The starting design is a 63-residue minibinder that lays its second helix across several strands of a DUF3892 domain-containing protein from a Nitrosopumilales archaeon. Every structure and binding effect described here is computed, and none has been measured.

Target: MTNLLITCKQESEGRITHVEVQDAGMQPISQVIAWIDSGHSFYALENYERAIVHKKQHPESKRWFLTTNPDDTNENNLDFLPTCK

Starting design: MSFEEKMNLLFSISRAVGKRASKAGGEEKERLRKIAIVLVQMQNDVEEEHRAEERAKSGAANQ

The two are predicted to dock like this:
């Protein structure tokens, strides 16, 4: 399947460090970004509706992060995800 | 049903599931979340079917 669902997040020091990918387990953000670079598509459930997940680089820190709003530099776009249990 | 009609129907069902989930608690909310995931998978499948049809028209037509 080329469409991968992100179900929850894990945070450290206020940043998302890992996400759970359905059928692929807990993954660091860097692995998800590598899969996006390889042509995989990622989705999340936002308010019970589909949200497409993209990668983006913070313009100052140059840190890569995941977002559902590629036009916005705010890193809070995935706060809707529940914390993984 | 046309591509647009299929997508509009699936989107409306997703919204209805979300509205019902806002009133639900506990186990019912979790079941509705699982249903919502299935609806997203259906939306992805309808979109891939449409892309495949568009590719076939472009390749076959070679207009």
């Amino acid at each position: 399947m080329t469409n991968l669902l992100i179900t929850c997040k894990q945070e450290s020091e206020g940043r998302i460090t890992h996400v759970e990918v359905q059928d692929a387990g807990m993954q660091p953000i860097s692995q998800v970004i590598a899969w996006i670079d390889s042509g995989h598509s990622f989705y999340a459930l936002e308010n019970y509706e589909r949200a497409i997940v993209h990668k983006k680089q913070h313009p100052e820190s140059k840190r890569w992060f995941l977002t559902t709003n590629p036009d916005d530099t705010n890193e809070n776009n995935l706060d809707f995800l529940p914390t993984c249990k | 049903m046309s591509f647009e009609e299929k997508m509009n129907l699936l989107f409306s069902i997703s919204r209805a599931v979300g509205k019902r989930a806002s009133k639900a608690g506990g186990e019912e909310k979790e079941r509705l979340r699982k249903i919502a995931i299935v609806l997203v998978q259906m939306q992805n499948d309808v979109e891939e079917e449409h892309r495949a049809e568009e590719r076939a028209k472009s390749g076959a037509a070679n207009q």

At one end of the interface, binder Ala21, Arg33 and Ala36 gather around Tyr48 in a target loop. In the middle, binder Ile37 meets target Leu5, and binder Gln41 hydrogen-bonds to target Gln22. Farther along, binder Val40, Asn44 and Glu47 engage target Arg50.

Each mutant is made from the best design so far, the incumbent, and its mutations carry forward only if it beats that design. Mutated residues always belong to the binder.

Problem. In helix 2, Arg33 rests against target Tyr48 and Gln43 grazes target Arg50. True or false: R33I with Q43E would boost predicted affinity.

Solution. False; predicted affinity falls sharply, and no reliable binding pose emerges. A short, branched isoleucine may cover the tyrosine ring less well than arginine does, though either mutation could be responsible.

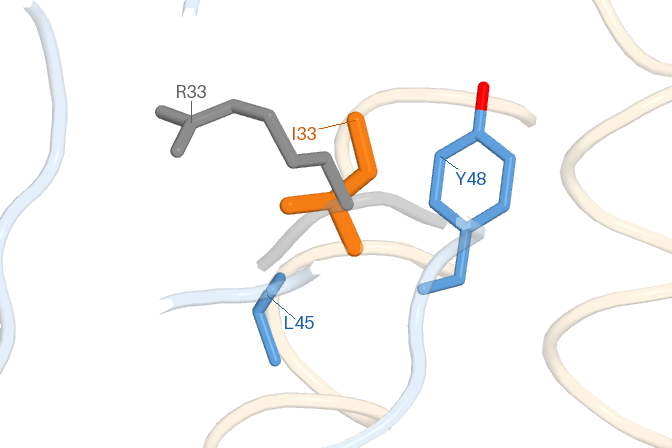
R33I near target Leu45 and Tyr48, with the old side chain gray, the new one orange and target residues blue. Here and below, any dashes link polar atoms that lie close in one sampled model; only those that persist from model to model count as bonds in the text.

Problem. Lys29 brushes target Tyr48, and Gln41 hydrogen-bonds to target Gln22. Good or bad for modelled binding: K29E with Q41L?

Solution. Bad in the model, so the starting design stays. Glu29 gains packing and a hydrogen bond with target Tyr48, while Leu41 settles against target Leu5. Leucine cannot keep the hydrogen bond to target Gln22, a loss that may outweigh these gains.

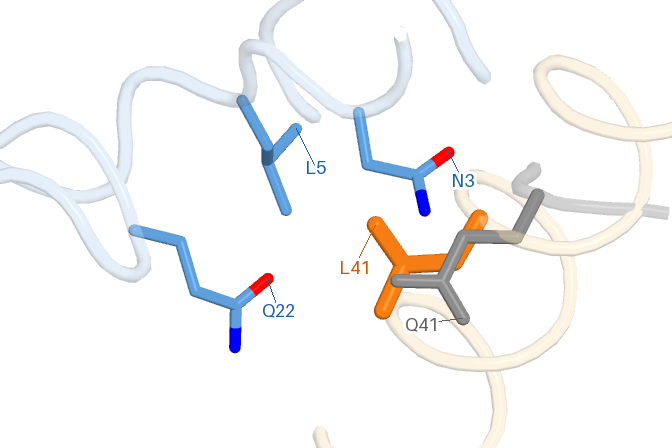
Q41L with target Asn3, Leu5 and Gln22.

Problem. Ser14, in helix 1, skims target Tyr48 and Glu49. Ile37 contacts target Leu5, and Asn44 lies against target Asn3 and Tyr43 while hydrogen-bonding to target Arg50. Judge the S14M, I37M, N44F mutant: does predicted binding drop?

Solution. Yes, it drops steeply, leaving no dependable pose. The mutant gives up both a hydrogen bond and a branched side chain in the middle of the interface, and this result cannot separate their effects.

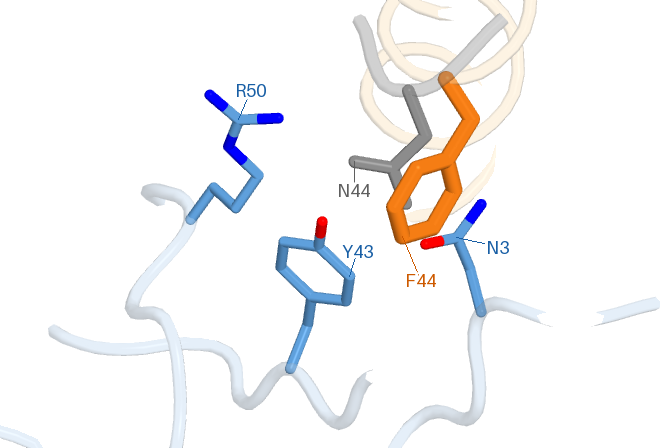
N44F laid onto the incumbent's pose, near target Asn3, Tyr43 and Arg50.

Problem. Ser14 and Leu32 lightly touch target Tyr48, and Glu47 forms a salt bridge with target Arg50. Would you expect S14E, L32F and E47P to help the binder engage?

Solution. No, they are predicted to hinder it severely, and the placement becomes uncertain. Proline removes the charge pair and tends to break helices. Glu14 may also be repelled by nearby target Glu49.

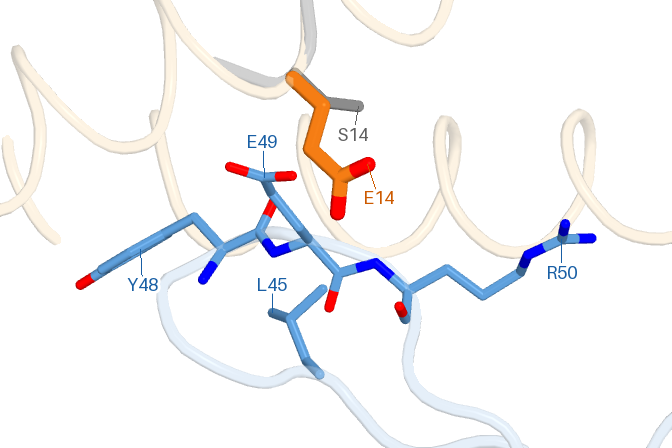
S14E laid onto the incumbent's pose, near target Tyr48, Glu49 and Arg50.

Problem. Ser14 sits at the edge of the interface, Ala36 fits against target Leu45 and Tyr48, and Ile37 meets target Leu5. True or false: S14K, A36I and I37L would raise computed affinity.

Solution. False; computed affinity goes far down, with no convincing pose. Isoleucine may be too bulky for the space that Ala36 occupies, although the other mutations cloud that reading.

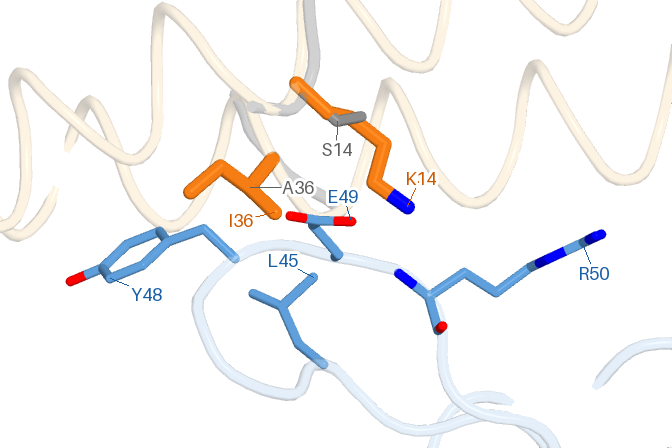
S14K and A36I laid onto the incumbent's pose, near target Leu45, Tyr48 and Glu49.

Problem. Lys29 brushes target Tyr48, Arg33 leans on it, and Glu47 pairs with target Arg50. Good or bad for predicted binding: K29S, R33A and E47A?

Solution. Very bad; the model cannot place the binder with confidence. Shortening all three side chains probably weakens both ends of the interface at once.

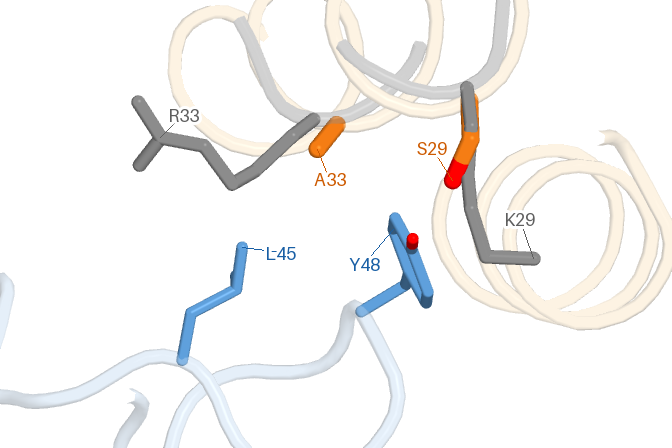
R33A and K29S laid onto the incumbent's pose, near target Leu45 and Tyr48.

Problem. Met7, in helix 1, just reaches target Arg50, the salt-bridge partner of Glu47. Leu32 grazes target Tyr48. Judge M7F with L32I and E47R: does modelled binding drop?

Solution. Yes, it drops heavily, and no clear pose remains. The likeliest cause is the charge reversal, which sets a binder arginine beside target Arg50.

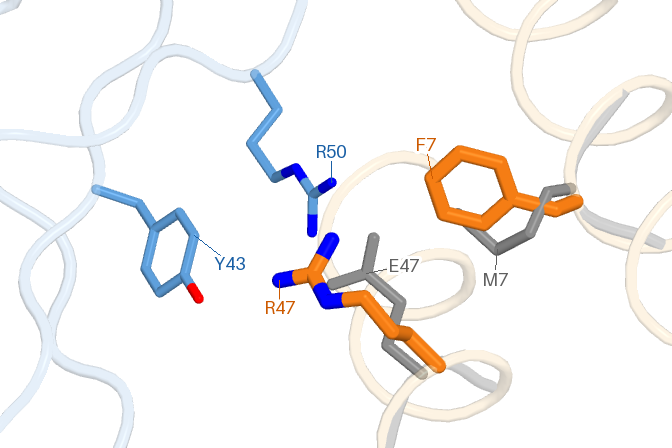
E47R and M7F laid onto the incumbent's pose, near target Tyr43 and Arg50.

Problem. Gly18, in helix 1, lies just within reach of target Tyr48, and Val40 presses on target Arg50. Would you expect G18D with V40Y to help engagement?

Solution. No, the prediction is much poorer and offers no trustworthy pose. Both mutations add bulk facing the target, which may hold the helices away from its surface.

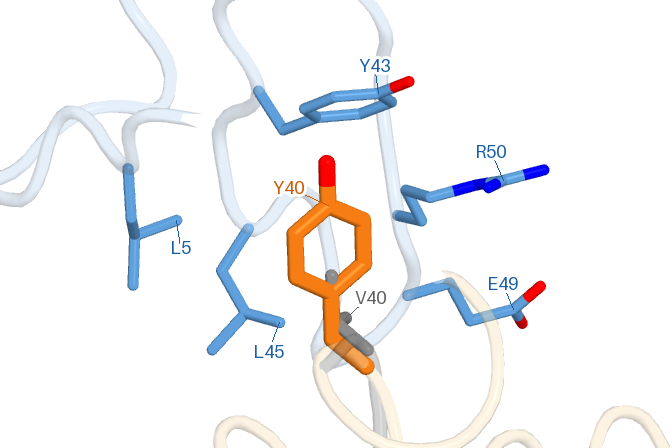
V40Y laid onto the incumbent's pose, near target Tyr43, Leu45 and Arg50.

Problem. Ser14 skims target Tyr48 and Glu49, and Ala36 contacts target Leu45 and Tyr48. Asn44 touches target Asn3 and Tyr43 and hydrogen-bonds to target Arg50. True or false: S14M, A36S and N44F would boost predicted affinity.

Solution. True, predicted affinity goes up, and this mutant becomes the incumbent. Met14 lies against target Glu49, and Ser36 keeps alanine's contacts. Phe44 spans target Asn3, Tyr43, Arg50 and Ile52, so broader packing plausibly repays the lost hydrogen bond. S14M and N44F fared badly earlier alongside I37M, which suggests that Met37 is harmful, that Ser36 is important, or both.

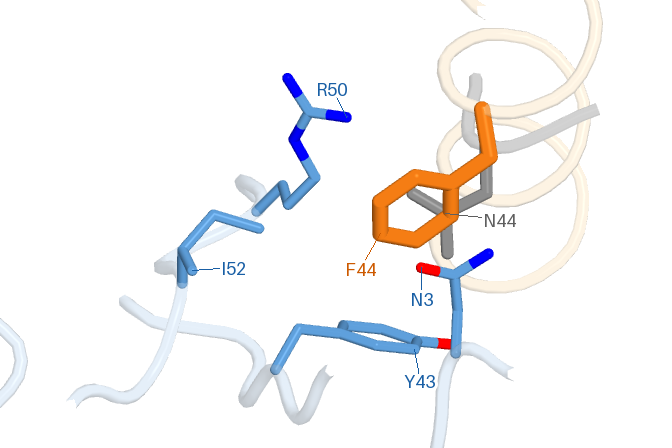
N44F with target Asn3, Tyr43, Arg50 and Ile52.

Problem. Ile37 now contacts target Leu5 and Leu45, while Gln41 and Arg51 have no lasting partner on the target. Good or bad for computed binding: I37M, Q41N and R51M?

Solution. Very bad, with no credible pose computed. Only Ile37 was in steady contact, so suspicion falls on swapping its compact branch for a flexible methionine.

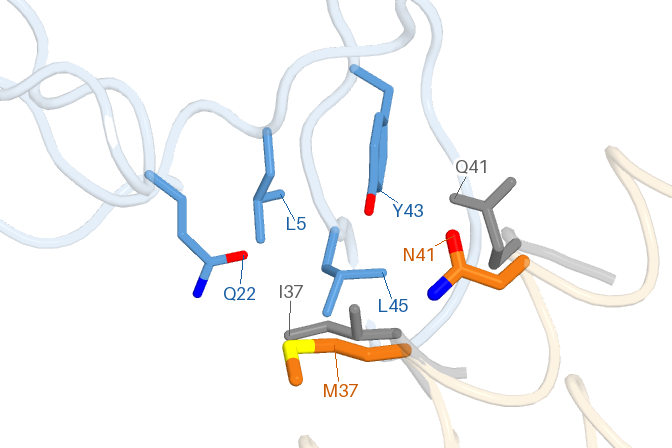
I37M and Q41N laid onto the incumbent's pose, near target Leu5, Gln22 and Leu45.

Problem. Gln43, Phe44 and Glu47 all engage target Arg50, and Phe44 also covers target Asn3, Tyr43 and Ile52. Judge Q43Y with F44Y and E47H: does predicted binding drop?

Solution. Yes, it plunges, and the pose is unresolved. Histidine lacks the negative charge that suits arginine, and the two tyrosines may crowd the same patch.

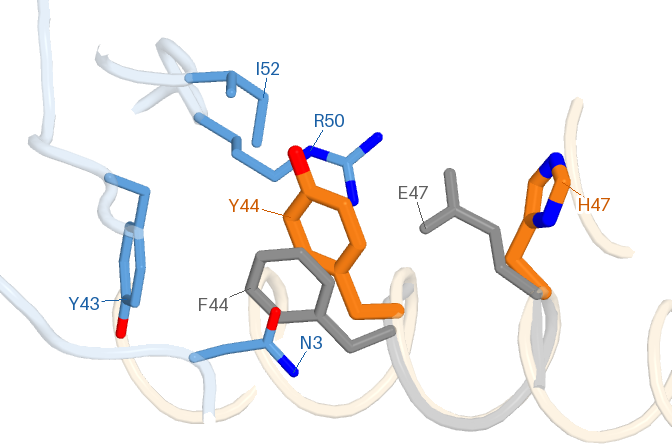
F44Y and E47H laid onto the incumbent's pose, near target Tyr43, Arg50 and Ile52.

Problem. Ile37 sits against target Leu5 and Leu45, and Gln41 makes no steady contact. Would you expect I37M and Q41N to help when Arg51 is left alone?

Solution. No, modelled engagement is again far weaker, with no settled pose. R51M is therefore not needed for the loss. Met37 is the common thread in three poor mutants, though it is never tested alone.

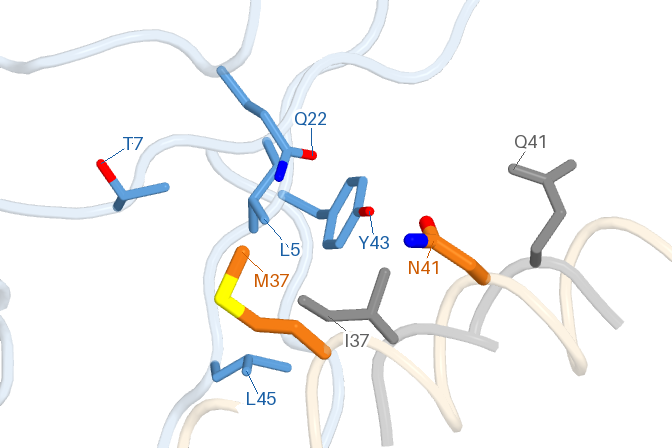
I37M and Q41N with target Leu5, Gln22, Tyr43 and Leu45.

Problem. Ile37 meets target Leu5 and Leu45, and Val40, one turn along, meets target Tyr43 and Arg50. True or false: I37W with V40W would raise predicted affinity.

Solution. False; it is predicted to fall a long way, and no firm pose appears. Two tryptophans probably cannot fit where the helix runs so close to the target's strands.

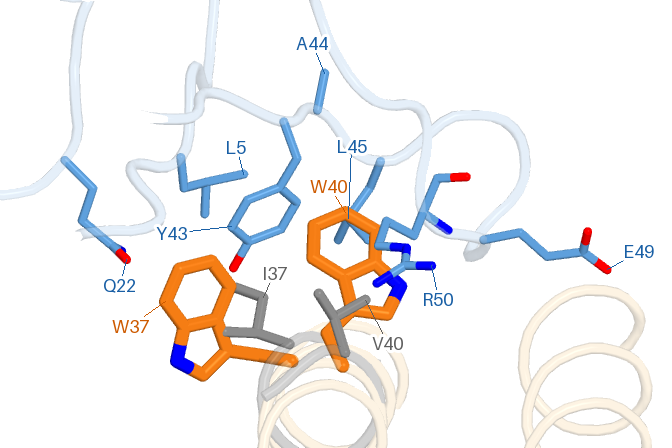
V40W and I37W laid onto the incumbent's pose, near target Leu5, Tyr43, Leu45 and Arg50.

Problem. Arg15, in helix 1, glances off target Glu49, and Ser36 nestles against target Leu45 and Tyr48. Good or bad for modelled binding: R15K with S36D?

Solution. Very bad, and the model finds no reliable placement. R15K preserves the charge, so the likelier problem is burying aspartate against a leucine and an aromatic ring.

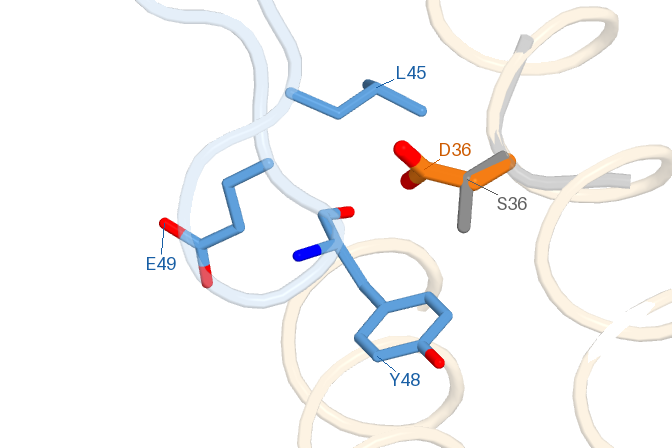
S36D laid onto the incumbent's pose, near target Leu45, Tyr48 and Glu49.

Problem. Met14 lies against target Glu49, while Gly26, early in helix 2, has no steady target contact. Judge M14L with G26S: does predicted binding drop?

Solution. No, it climbs, and this mutant takes over as incumbent. Leu14 only grazes target Tyr48 and Glu49, and Ser26 still has no regular partner, so their contacts do not explain the gain. One or both may steady the binder's own fold.

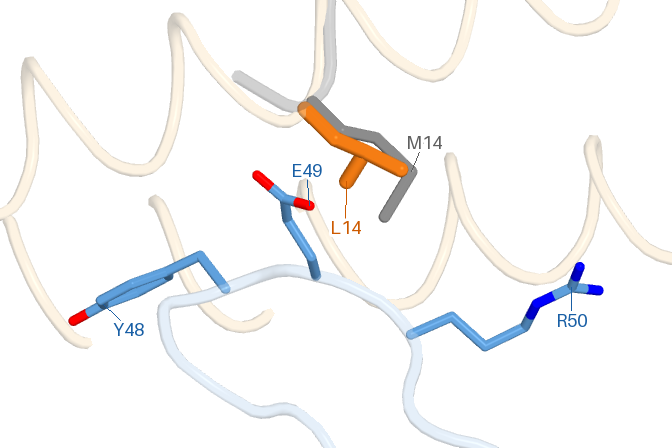
M14L with target Tyr48, Glu49 and Arg50.

Problem. Ile37 contacts target Leu5 and Leu45, Phe44 covers the patch around target Tyr43, and Glu47 pairs with target Arg50. Would you expect I37N, F44Y and E47K to help engagement?

Solution. No, they are predicted to hinder it greatly, leaving the pose in doubt. Asparagine puts a polar group against two leucines, and lysine brings a like charge to the arginine. Either could hide the effect of Tyr44.

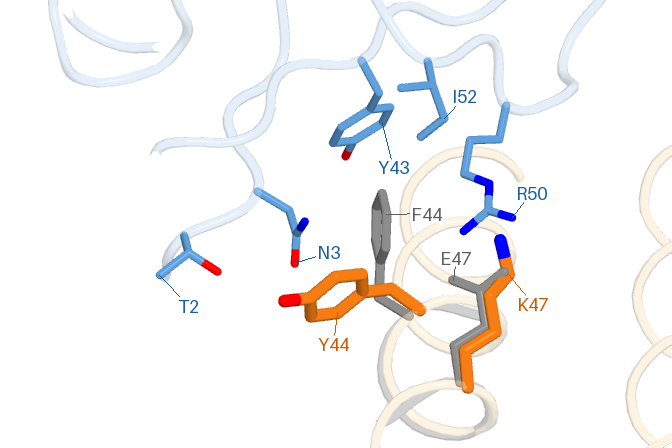
F44Y and E47K laid onto the incumbent's pose, near target Tyr43, Arg50 and Ile52.

Problem. Leu32 now rests on target Tyr48, and Glu47 keeps its salt bridge to target Arg50. True or false: L32I with E47D would boost computed affinity.

Solution. False; computed affinity drops sharply, without a convincing pose. Shape seems to matter even when charge is kept. Aspartate may be too short for the bridge, or isoleucine may fit the ring poorly, and both favor a helix less than the residues they replace.

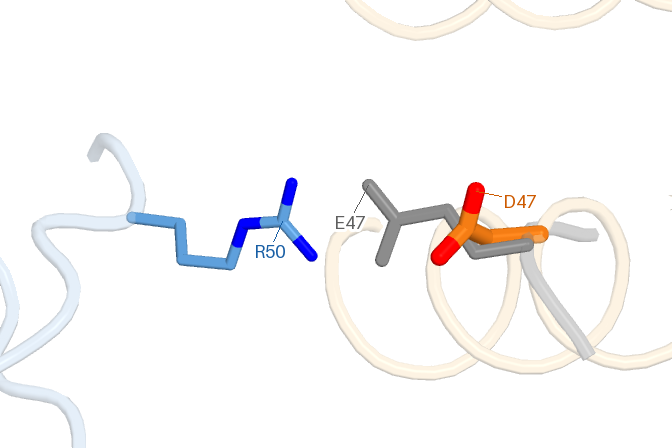
E47D laid onto the incumbent's pose, near target Arg50.

Problem. Arg15 brushes target Glu49, and Phe44 spans target Asn3, Tyr43, Arg50 and Ile52. Good or bad for predicted binding: R15Y with F44L?

Solution. Very bad in the prediction, so the incumbent stands. Tyr15 makes no steady contact, Leu44 misses target Ile52, and the binder shifts. Binder Ser36 loses its packing and backbone hydrogen bond with target Tyr48, and binder Val40 leaves target Tyr43. New contacts from binder Arg33, Val40 and Glu48 to target Pro82, Leu5 and Thr2, respectively, do not compensate. The phenylalanine ring may help hold the helix in register.

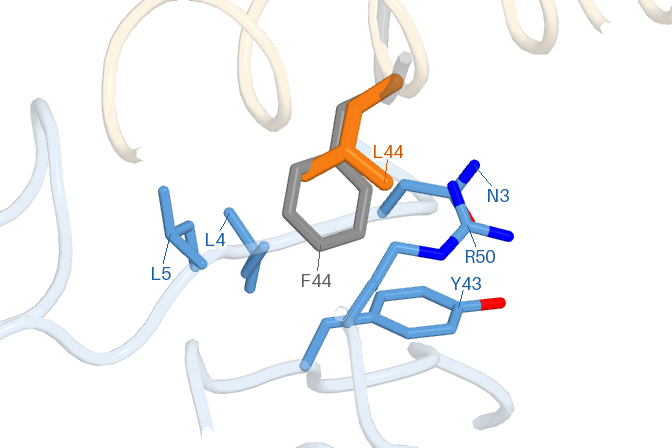
F44L near target Asn3, Tyr43 and Arg50, with the old binder laid onto the new pose.

The best design overall is the M14L, G26S mutant, which carries S14L, G26S, A36S and N44F relative to the start. It is predicted to bind far better than the starting design, with a confidently modelled interface.

Final design: MSFEEKMNLLFSILRAVGKRASKAGSEEKERLRKISIVLVQMQFDVEEEHRAEERAKSGAANQ

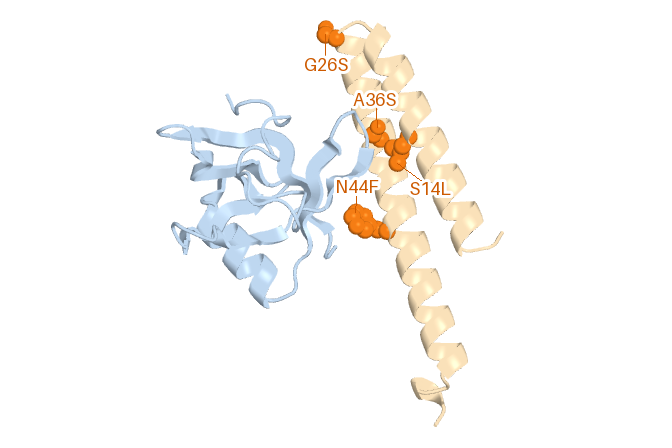
The final complex, with the target pale blue, the binder pale orange and side chains that differ from the start as orange spheres.

The predictions favor a binder that holds three neighboring patches, though every mutant combines mutations, so preferences at single positions are inferences. Target Tyr48 is surrounded by binder Val17, Ala21, Leu32 and Arg33, with a small, uncharged Ser36 packing beside it and hydrogen-bonding to its backbone. In the middle, compact branched side chains suit the target's strands: binder Ile37 on target Leu5 and Leu45, and binder Val40 on target Tyr43 and Arg50. At the far end, the models favor phenylalanine at binder position 44, reaching target Ile52, and glutamate at position 47 to pair with target Arg50.

The predictions argue against bulk or charge at binder position 36, large aromatics at 37 and 40, and flexible or polar replacements for Ile37. They also discourage trimming Arg33 or Phe44, and shortening, neutralizing or reversing the acidic side chain at 47.